The site on this N-acetyltransferase from Nocardioidaceae posed a problem of mixed chemistry. Aspartate and glutamate side chains lay across its helices, strands and loops, interspersed with nonpolar groups and a few basic ones. Any binder covering such a surface must make up for the water it strips from the charges.

The target sequence was: MRLPATVATERLTLDLILPDEAARMVAATPDGRDPRWHPDYPRQDDRDAASMVKGSDAGAGWGPRHVTRTFDGLVFGSIGFFGPPAPADDGVDEAEIGYGLVADARGRGVATEAVRALLAQADALGVRVRASVLPDNAASIRVLAKCGFTELRGANEDGELVMARPLRSPG

The starting binder, a nanobody (VHH), was: QVQLQESGGGLVQPGGSLRLSCAASGFTFWLRAWRWYRQAPGEEREFVAFIRWRGGSTNYADSVKGRFTISRDNGKNTLYLQMNSLKPEDTAVYFCVASLGGGERSWGQGTQVTVSS

This is the structural model for those sequences.
Amino acid sequence: MRLPATVATERLTLDLILPDEAARMVAATPDGRDPRWHPDYPRQDDRDAASMVKGSDAGAGWGPRHVTRTFDGLVFGSIGFFGPPAPADDGVDEAEIGYGLVADARGRGVATEAVRALLAQADALGVRVRASVLPDNAASIRVLAKCGFTELRGANEDGELVMARPLRSPG
Amino acid sequence: QVQLQESGGGLVQPGGSLRLSCAASGFTFWLRAWRWYRQAPGEEREFVAFIRWRGGSTNYADSVKGRFTISRDNGKNTLYLQMNSLKPEDTAVYFCVASLGGGERSWGQGTQVTVSS
Repeated sequence: MRLPATVATERLTLDLILPDEAARMVAATPDGRDPRWHPDYPRQDDRDAASMVKGSDAGAGWGPRHVTRTFDGLVFGSIGFFGPPAPADDGVDEAEIGYGLVADARGRGVATEAVRALLAQADALGVRVRASVLPDNAASIRVLAKCGFTELRGANEDGELVMARPLRSPG
Repeated sequence: QVQLQESGGGLVQPGGSLRLSCAASGFTFWLRAWRWYRQAPGEEREFVAFIRWRGGSTNYADSVKGRFTISRDNGKNTLYLQMNSLKPEDTAVYFCVASLGGGERSWGQGTQVTVSS
């Protein structure tokens, strides 16, 4: 199963992070910064996600992506899957989504818009999407609820609530 | 396929320290979390420590809290276990375990730690 290298929304461009840029994100040197990066990007969680990018195929599109404001090219977050889909216990192919934005970009519907765009891609391939969120992260729980993550699965091994979005019919 | 190779085990006196390493290679999946397990002769495998790959939150078995520290360097795909104040009861084969984004776990071959005078 393959996802497109670029996913566009009304306001956003979600481009796969490729190995050369991932290396600069992980190195975190001042002279390695892309001038398009928001001053607070990458966050530590973005660097951690980027550290997994090893091949030019970027996990067949299931890797991390920049969250980019299309009109001016500012990069201010990341979104993506923690790997390609695999069968869950019930045999349904499932992938885990993660995302985050720099602080001053939050509260503007950006996370919801980005998540919905990747959910549409997963729906087209018959892939169920789950997320893990700390119980006190009300903002992320709200985004996930708005995006239809209504299946509550309890806590995972690290104490995060696991929420899944029931699979929709291919469109 | 992810392959894991532990190192740093050995013989140490009680009260001593060791640092274990685990190198990961063969990436076709994103890591979700890292763990250390141990197994003493004739015993079941026992959880030791956990670190989430993103964000780095940690958890420890009660028997090692305050003495062991799990850490990772995601840029080098390497997991560490710093073991201080070692006791004879810590004698075991130590395994690193990688939890993959697809839900699978991959296990290393193990490294022997022996705490004896």

All structures and effects on binding were predictions rather than measurements, and may be mistaken. Residues were numbered sequentially along each chain, not by an antibody scheme. Each design was made from, and compared with, the best one so far, termed the baseline.

The first design, L31T/R54D, was inferior by the score to the starting nanobody. Neither molecule could be placed on the target with confidence, so contacts offered no explanation. The effects of the CDR1 threonine and the CDR2 charge reversal could not be separated, and both were dropped.

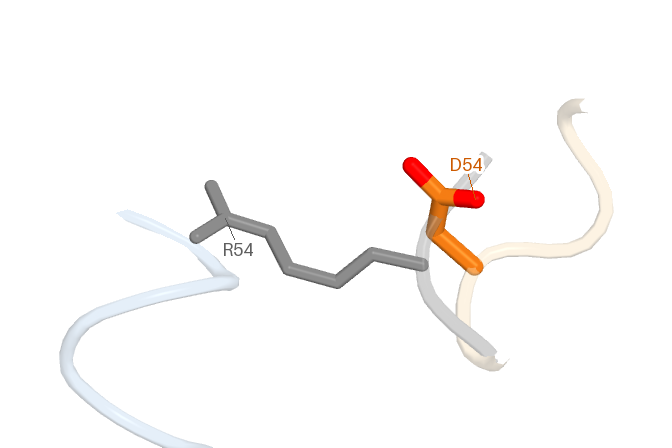
R54D with the old binder overlaid on the new pose; close-ups show the old side chain in gray, the new in orange and target residues in blue, though none lay near enough to draw here. Each close-up shows one of several predicted models, with close polar atoms joined by dashes; only those that persist from model to model count as bonds in the text.

R54I was superior by the score and became the baseline. The previously unsettled binder now adopted a defined pose, with I54 of CDR2 against target D45, D48, A49 and F82. Despite the acids there, the alanine methyl group, the phenyl ring and the aspartate methylenes probably formed a surface suited to a compact hydrophobic side chain.

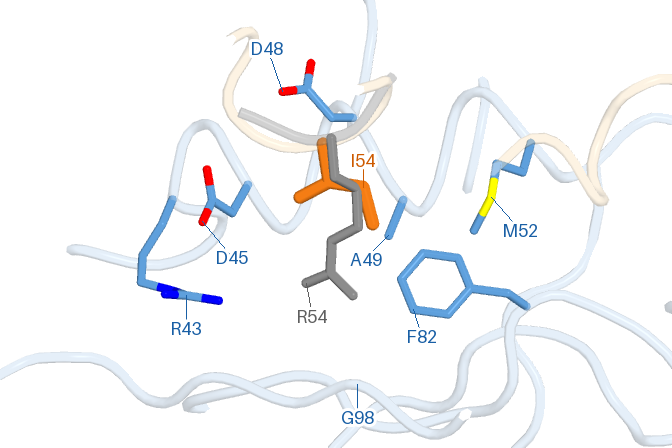
R54I among target residues including D45, D48, A49, M52 and F82.

With F29L, the score was essentially unchanged, and the baseline stood. In CDR1, F29 had rested on target M52, V53 and G59; leucine kept M52 and V53 and reached target K54 instead of G59. An aliphatic group appeared able to stand in for the ring.

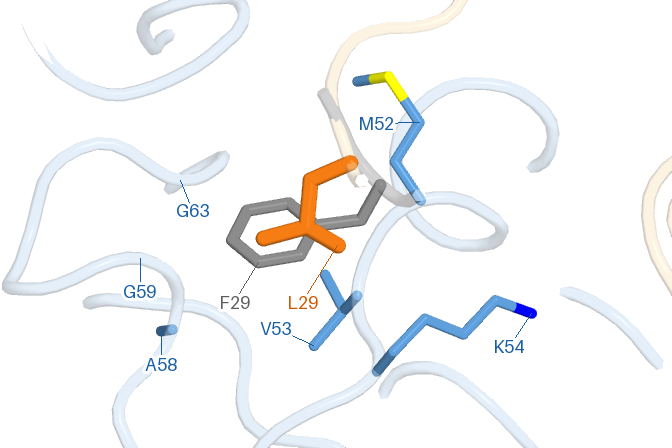
F29L beside target M52, V53, K54 and G59.

The R32S design proved inferior by the score and was discarded. R32 of CDR1 had lain against target F82 while forming salt bridges with E96 and E160, and with serine no reliable pose remained. Arginine probably supplied both a long stem for packing and a charge for the carboxylates, which a short, neutral side chain could not replace.

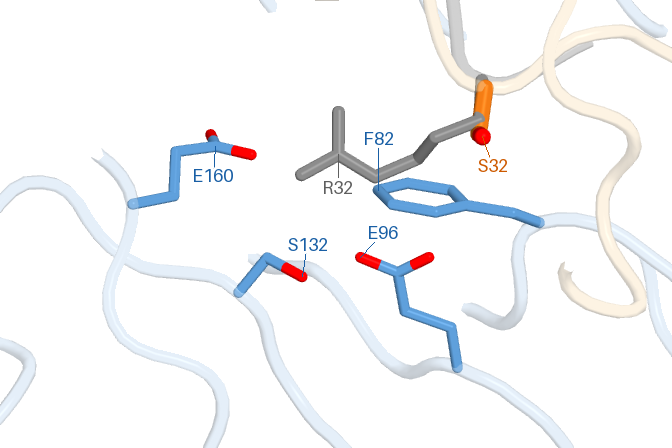
R32S with target F82, E96, S132 and E160.

E104R left the score about where it was and was not retained. Neither glutamate nor arginine at this CDR3 position held a persistent contact with the target. Binder R35 gained packing against target E157, but the added positive charge brought no evident benefit.

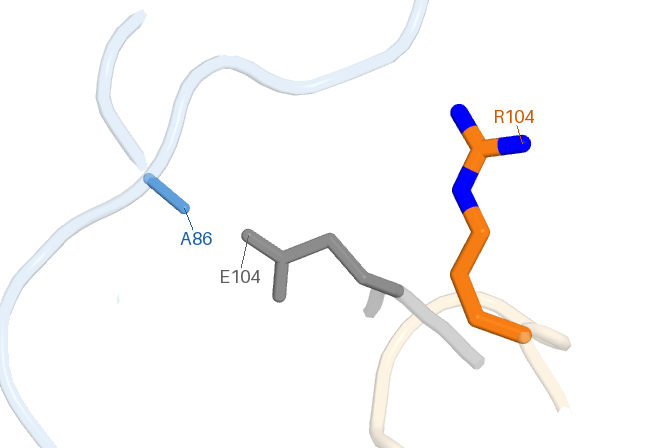
E104R near target A86.

F50H likewise scored level with the baseline, which was kept. In CDR2, the packing of F50 against target D158 gave way to a hydrogen bond from histidine to the same residue. Binder F29 lost contact with target M52, as did binder W30 with target P84, which may have offset the new polar interaction.

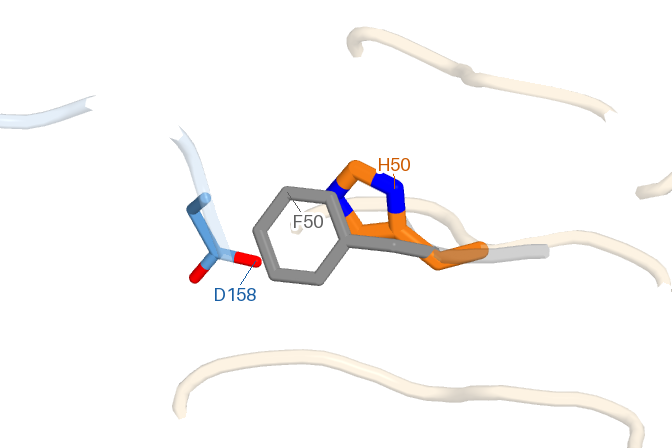
F50H next to target D158.

G103P made no real difference to the score, and glycine stayed. Neither residue engaged the target steadily. Proline restricts the backbone far more than glycine does, so this point in CDR3 seemed not to depend on flexibility.

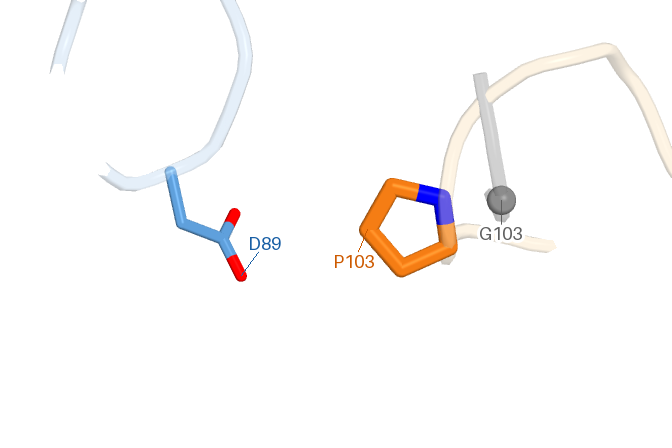
G103P and target D89, with the old binder superposed on the new pose.

The double mutation F29L/W30N was comparable to the baseline by the score and was set aside. L29 touched target M52 and G83, where F29 had met M52, V53 and G59. The packing of binder W30 on target P84 was replaced by a hydrogen bond between the backbones of N30 and target F82. That bond needs no particular side chain, so CDR1 may simply have settled into an equivalent arrangement.

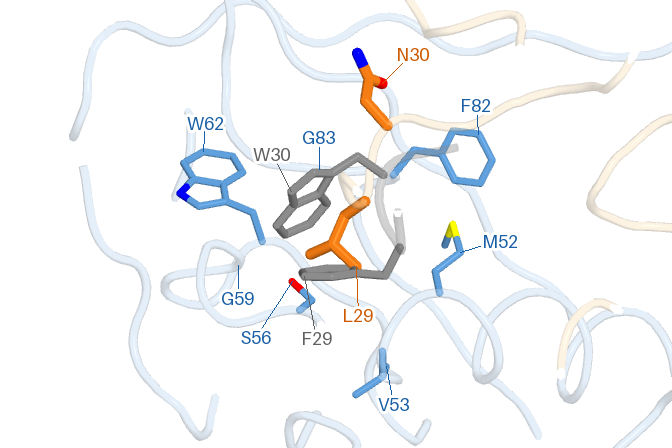
F29L/W30N with target residues including M52, V53, G59, F82 and G83.

F29W/R105N was neither superior nor inferior by the score, and was not adopted. Tryptophan kept target M52 and G59, left V53, and spread over W62, G63, F82, G83 and P84. In CDR3, asparagine gave up the salt bridge from R105 to target E157, while binder R52 gained one to target D158. Gains and losses may have cancelled, but neither mutation was tested alone.

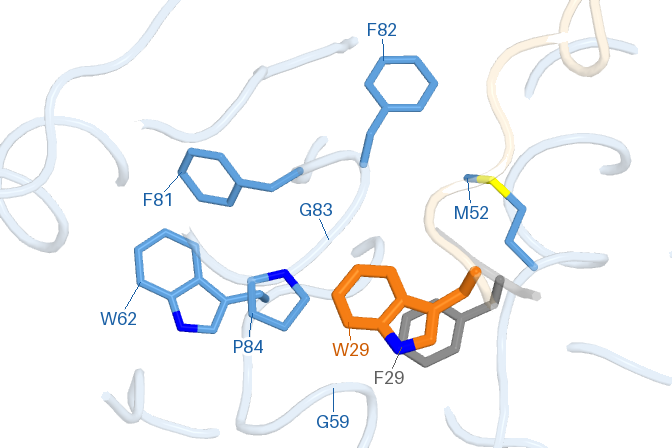
F29W among target residues including M52, G59, W62, F82, G83 and P84.

F29Y/G55N produced no appreciable change in score, so the baseline still carried only R54I. Tyrosine retained target M52 but exchanged V53 and G59 for G63, P64, G83 and P84. The backbone at binder position 55 in CDR2, already hydrogen-bonded to target D48, now bonded to D45 as well. Position 29 thus appeared to accept several bulky side chains, each finding slightly different partners.

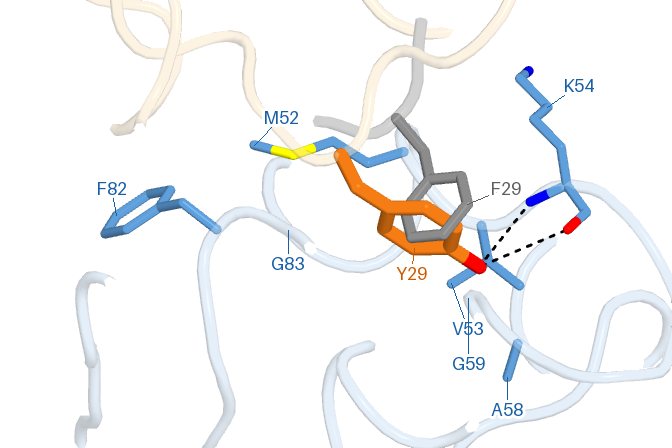
F29Y with target residues including M52, V53, G59 and G83.

G102L/E104R was superior by the score, and both mutations entered the baseline. Neither CDR3 position had previously held a stable contact. Now L102 lay against target R130, while R104 formed a salt bridge with target D89 and a hydrogen bond to the backbone of P87. Binder F29 and W30 also gained packing on target A58 and A86, respectively. Because E104R alone had made no difference, leucine appeared necessary, perhaps holding the loop where arginine could reach its partners. Whether leucine would have sufficed was not tested.

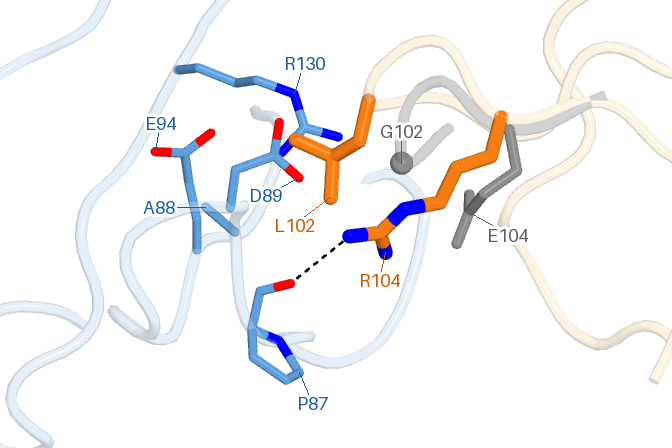
G102L/E104R with target P87, A88, D89, E94 and R130, the old binder overlaid on the new pose.

By the score, I54K was far inferior to this baseline and was rejected. I54 had nestled among target D45, D48, A49, M52 and F82, whereas the lysine design could not be confidently positioned. A cation might seem a natural partner for the aspartates, but the cost of desolvating it beside the nonpolar residues probably outweighed any attraction.

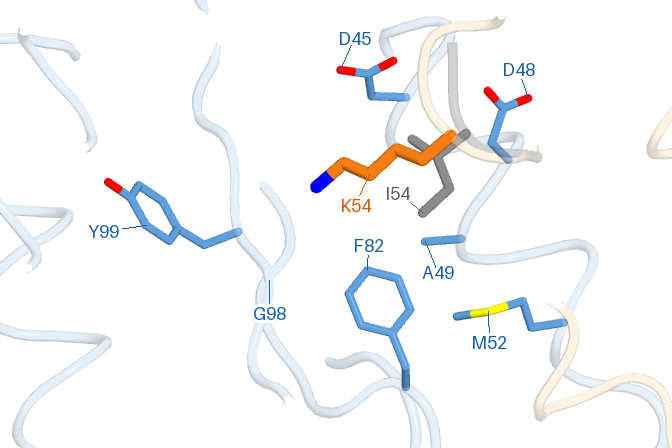
I54K amid target residues including D45, D48, A49, M52 and F82.

The conservative mutation I54L was inferior by the score, and isoleucine stayed. Leucine preserved packing on target D48, A49 and F82 but not on D45 or M52. Binder F29 also lost target V53, and binder W53 lost its hydrogen bond to target S51. Since the isomers differ mainly in branching, shape seemed to matter here in addition to hydrophobicity.

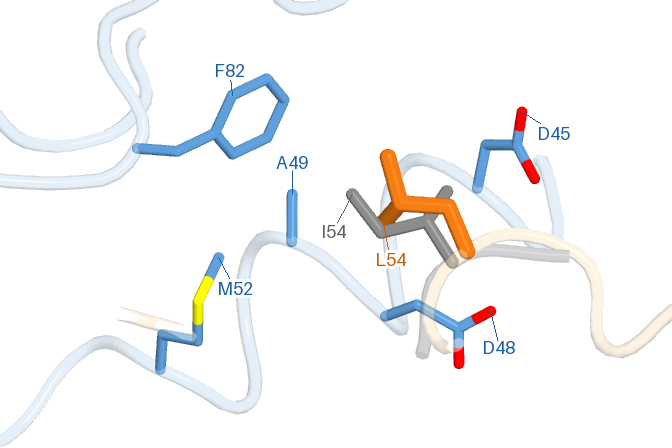
I54L with target D45, D48, A49, M52 and F82.

Restoring the starting residue through I54R gave a design far inferior by the score, which was also dropped. Arginine touched target D45, D48 and F82 without forming a salt bridge, and no longer reached A49 or M52. Binder F29 and W53 suffered the same losses as with leucine, and binder R52 ceased to pack on target E160. As with lysine, a long, charged side chain appeared ill suited to this spot.

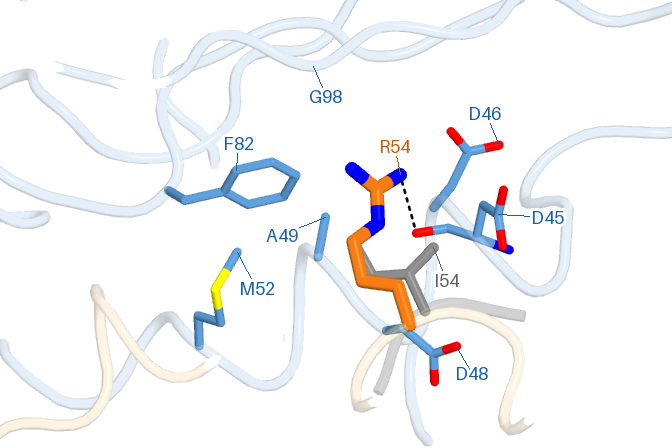
I54R among target residues including D45, D48, A49, M52 and F82.

R35K/F50Y roughly matched the baseline by the score, and neither mutation was kept. R35 of CDR1 had formed salt bridges with target E157 and D158, also resting against E157 and hydrogen-bonding to its backbone; lysine preserved only the bridge to E157. In CDR2, tyrosine maintained the packing on target D158 and added a hydrogen bond, presumably through its hydroxyl. Binder S99 gained a hydrogen bond to target E157, while binder R52 lost its packing on target E160. The new bonds may have compensated for the loss of arginine's broad guanidinium group.

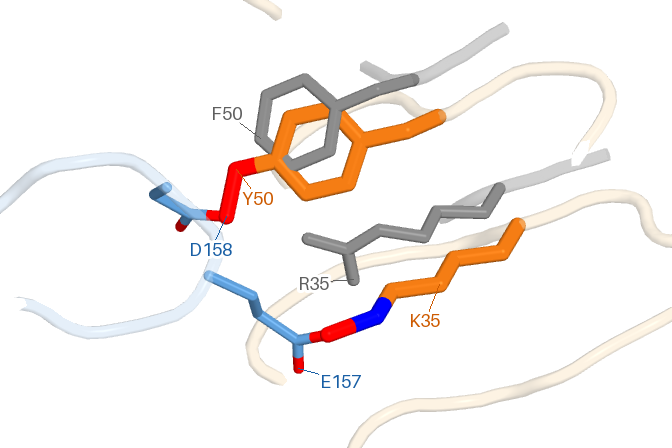
R35K/F50Y next to target E157 and D158.

W53L was far superior by the score and was carried forward. The CDR2 tryptophan had contacted target D48, S51 and M52, with hydrogen bonds to S51 and the D48 backbone; leucine touched only M52. Binder framework residue N74 now hydrogen-bonded to target S51 and packed against M52, while binder F29 left target M52, V53 and A58. Removing the bulky indole may have let the framework settle against the target helix, although the contacts alone did not explain so large a gain.

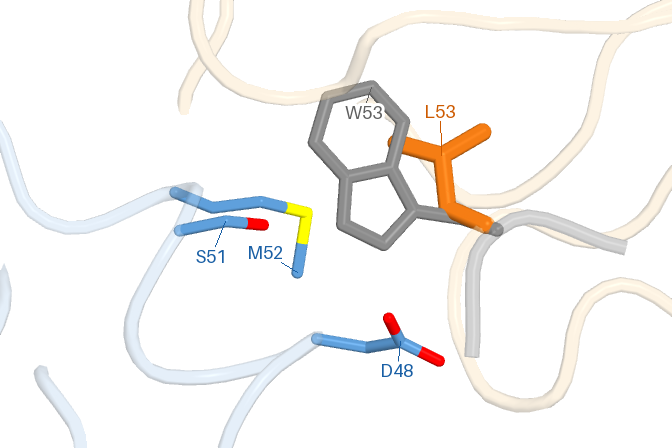
W53L beside target D48, S51 and M52.

Against the updated baseline, F29H was inferior by the score and was not kept. F29 had by now covered target G59, G83 and P84; histidine retained only P84, and binder W30 lost target G83. The smaller, more polar ring was probably a poorer match for this glycine and proline surface. The tolerated replacements at this position had all preceded W53L, however, so the altered context may also have mattered.

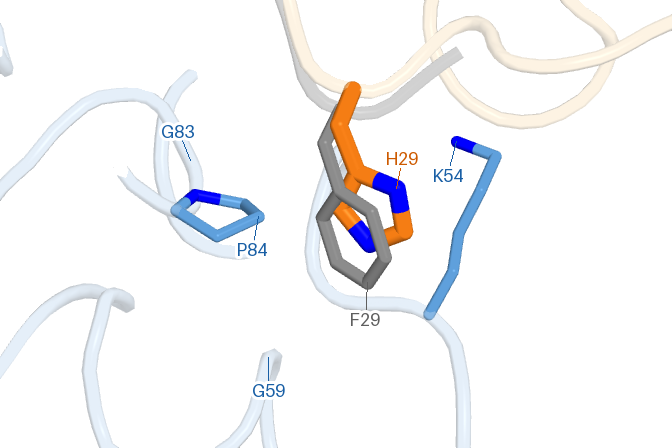
F29H with target K54, G59, G83 and P84.

G101V came out inferior by the score, leaving the baseline in place. The CDR3 glycine had only grazed target R130, and valine made similarly marginal contact with R130 and F82. Meanwhile, binder R35 and R52 lost their hydrogen bonds to the backbones of target E157 and D158, respectively, and R52 no longer packed on target E160. The branched residue may have shifted the binder away from this acidic stretch while adding little of its own.

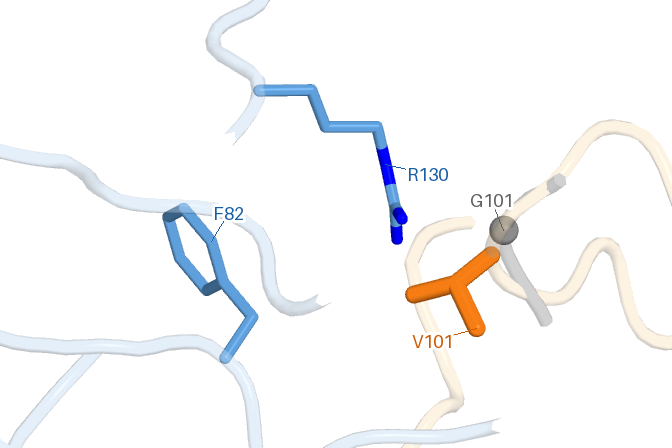
G101V near target F82 and R130.

The best design overall combined W53L/R54I/G102L/E104R. It was far superior to the start by the score, and its interface was predicted with confidence.

Its sequence was: QVQLQESGGGLVQPGGSLRLSCAASGFTFWLRAWRWYRQAPGEEREFVAFIRLIGGSTNYADSVKGRFTISRDNGKNTLYLQMNSLKPEDTAVYFCVASLGLGRRSWGQGTQVTVSS

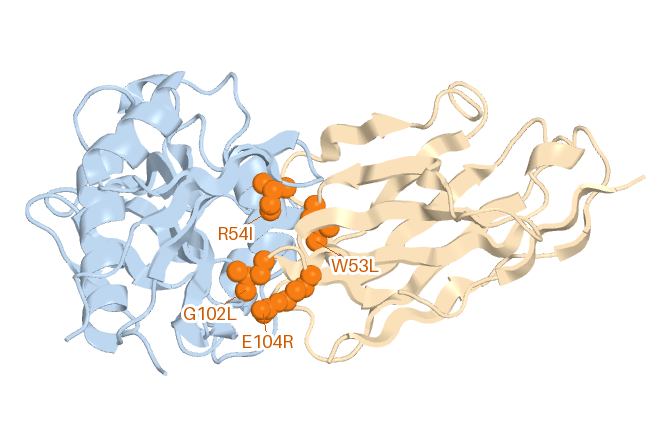
The whole final complex, with the target in pale blue, the binder in pale orange and side chains that differ from the start as orange spheres.

Taken together, the predictions favored a compact hydrophobic pair in CDR2 against the target helix. Binder position 54 did best as isoleucine, fitted among target D45, D48, A49, M52 and F82, and position 53 did much better as leucine than as tryptophan. The binder's G55 backbone and framework R72 and N74 added polar contacts to target D48 and S51. In CDR1, F27, F29 and W30 covered the surface around target P84, with position 29 apparently suited to a bulky, largely nonpolar side chain.

Positive charge appeared to be favored where it could pair with a particular carboxylate. Binder R32, bridging to target E96, had the clearest support, while binder R35, R52 and R105 met target D158, E160 and E157. In CDR3, the predictions preferred L102 together with R104, engaging target R130 and the stretch from P87 to D89. They disfavored lysine or arginine at binder position 54 despite the neighboring acids, and to a lesser degree leucine there, as well as serine at 32, histidine at 29 and valine at 101.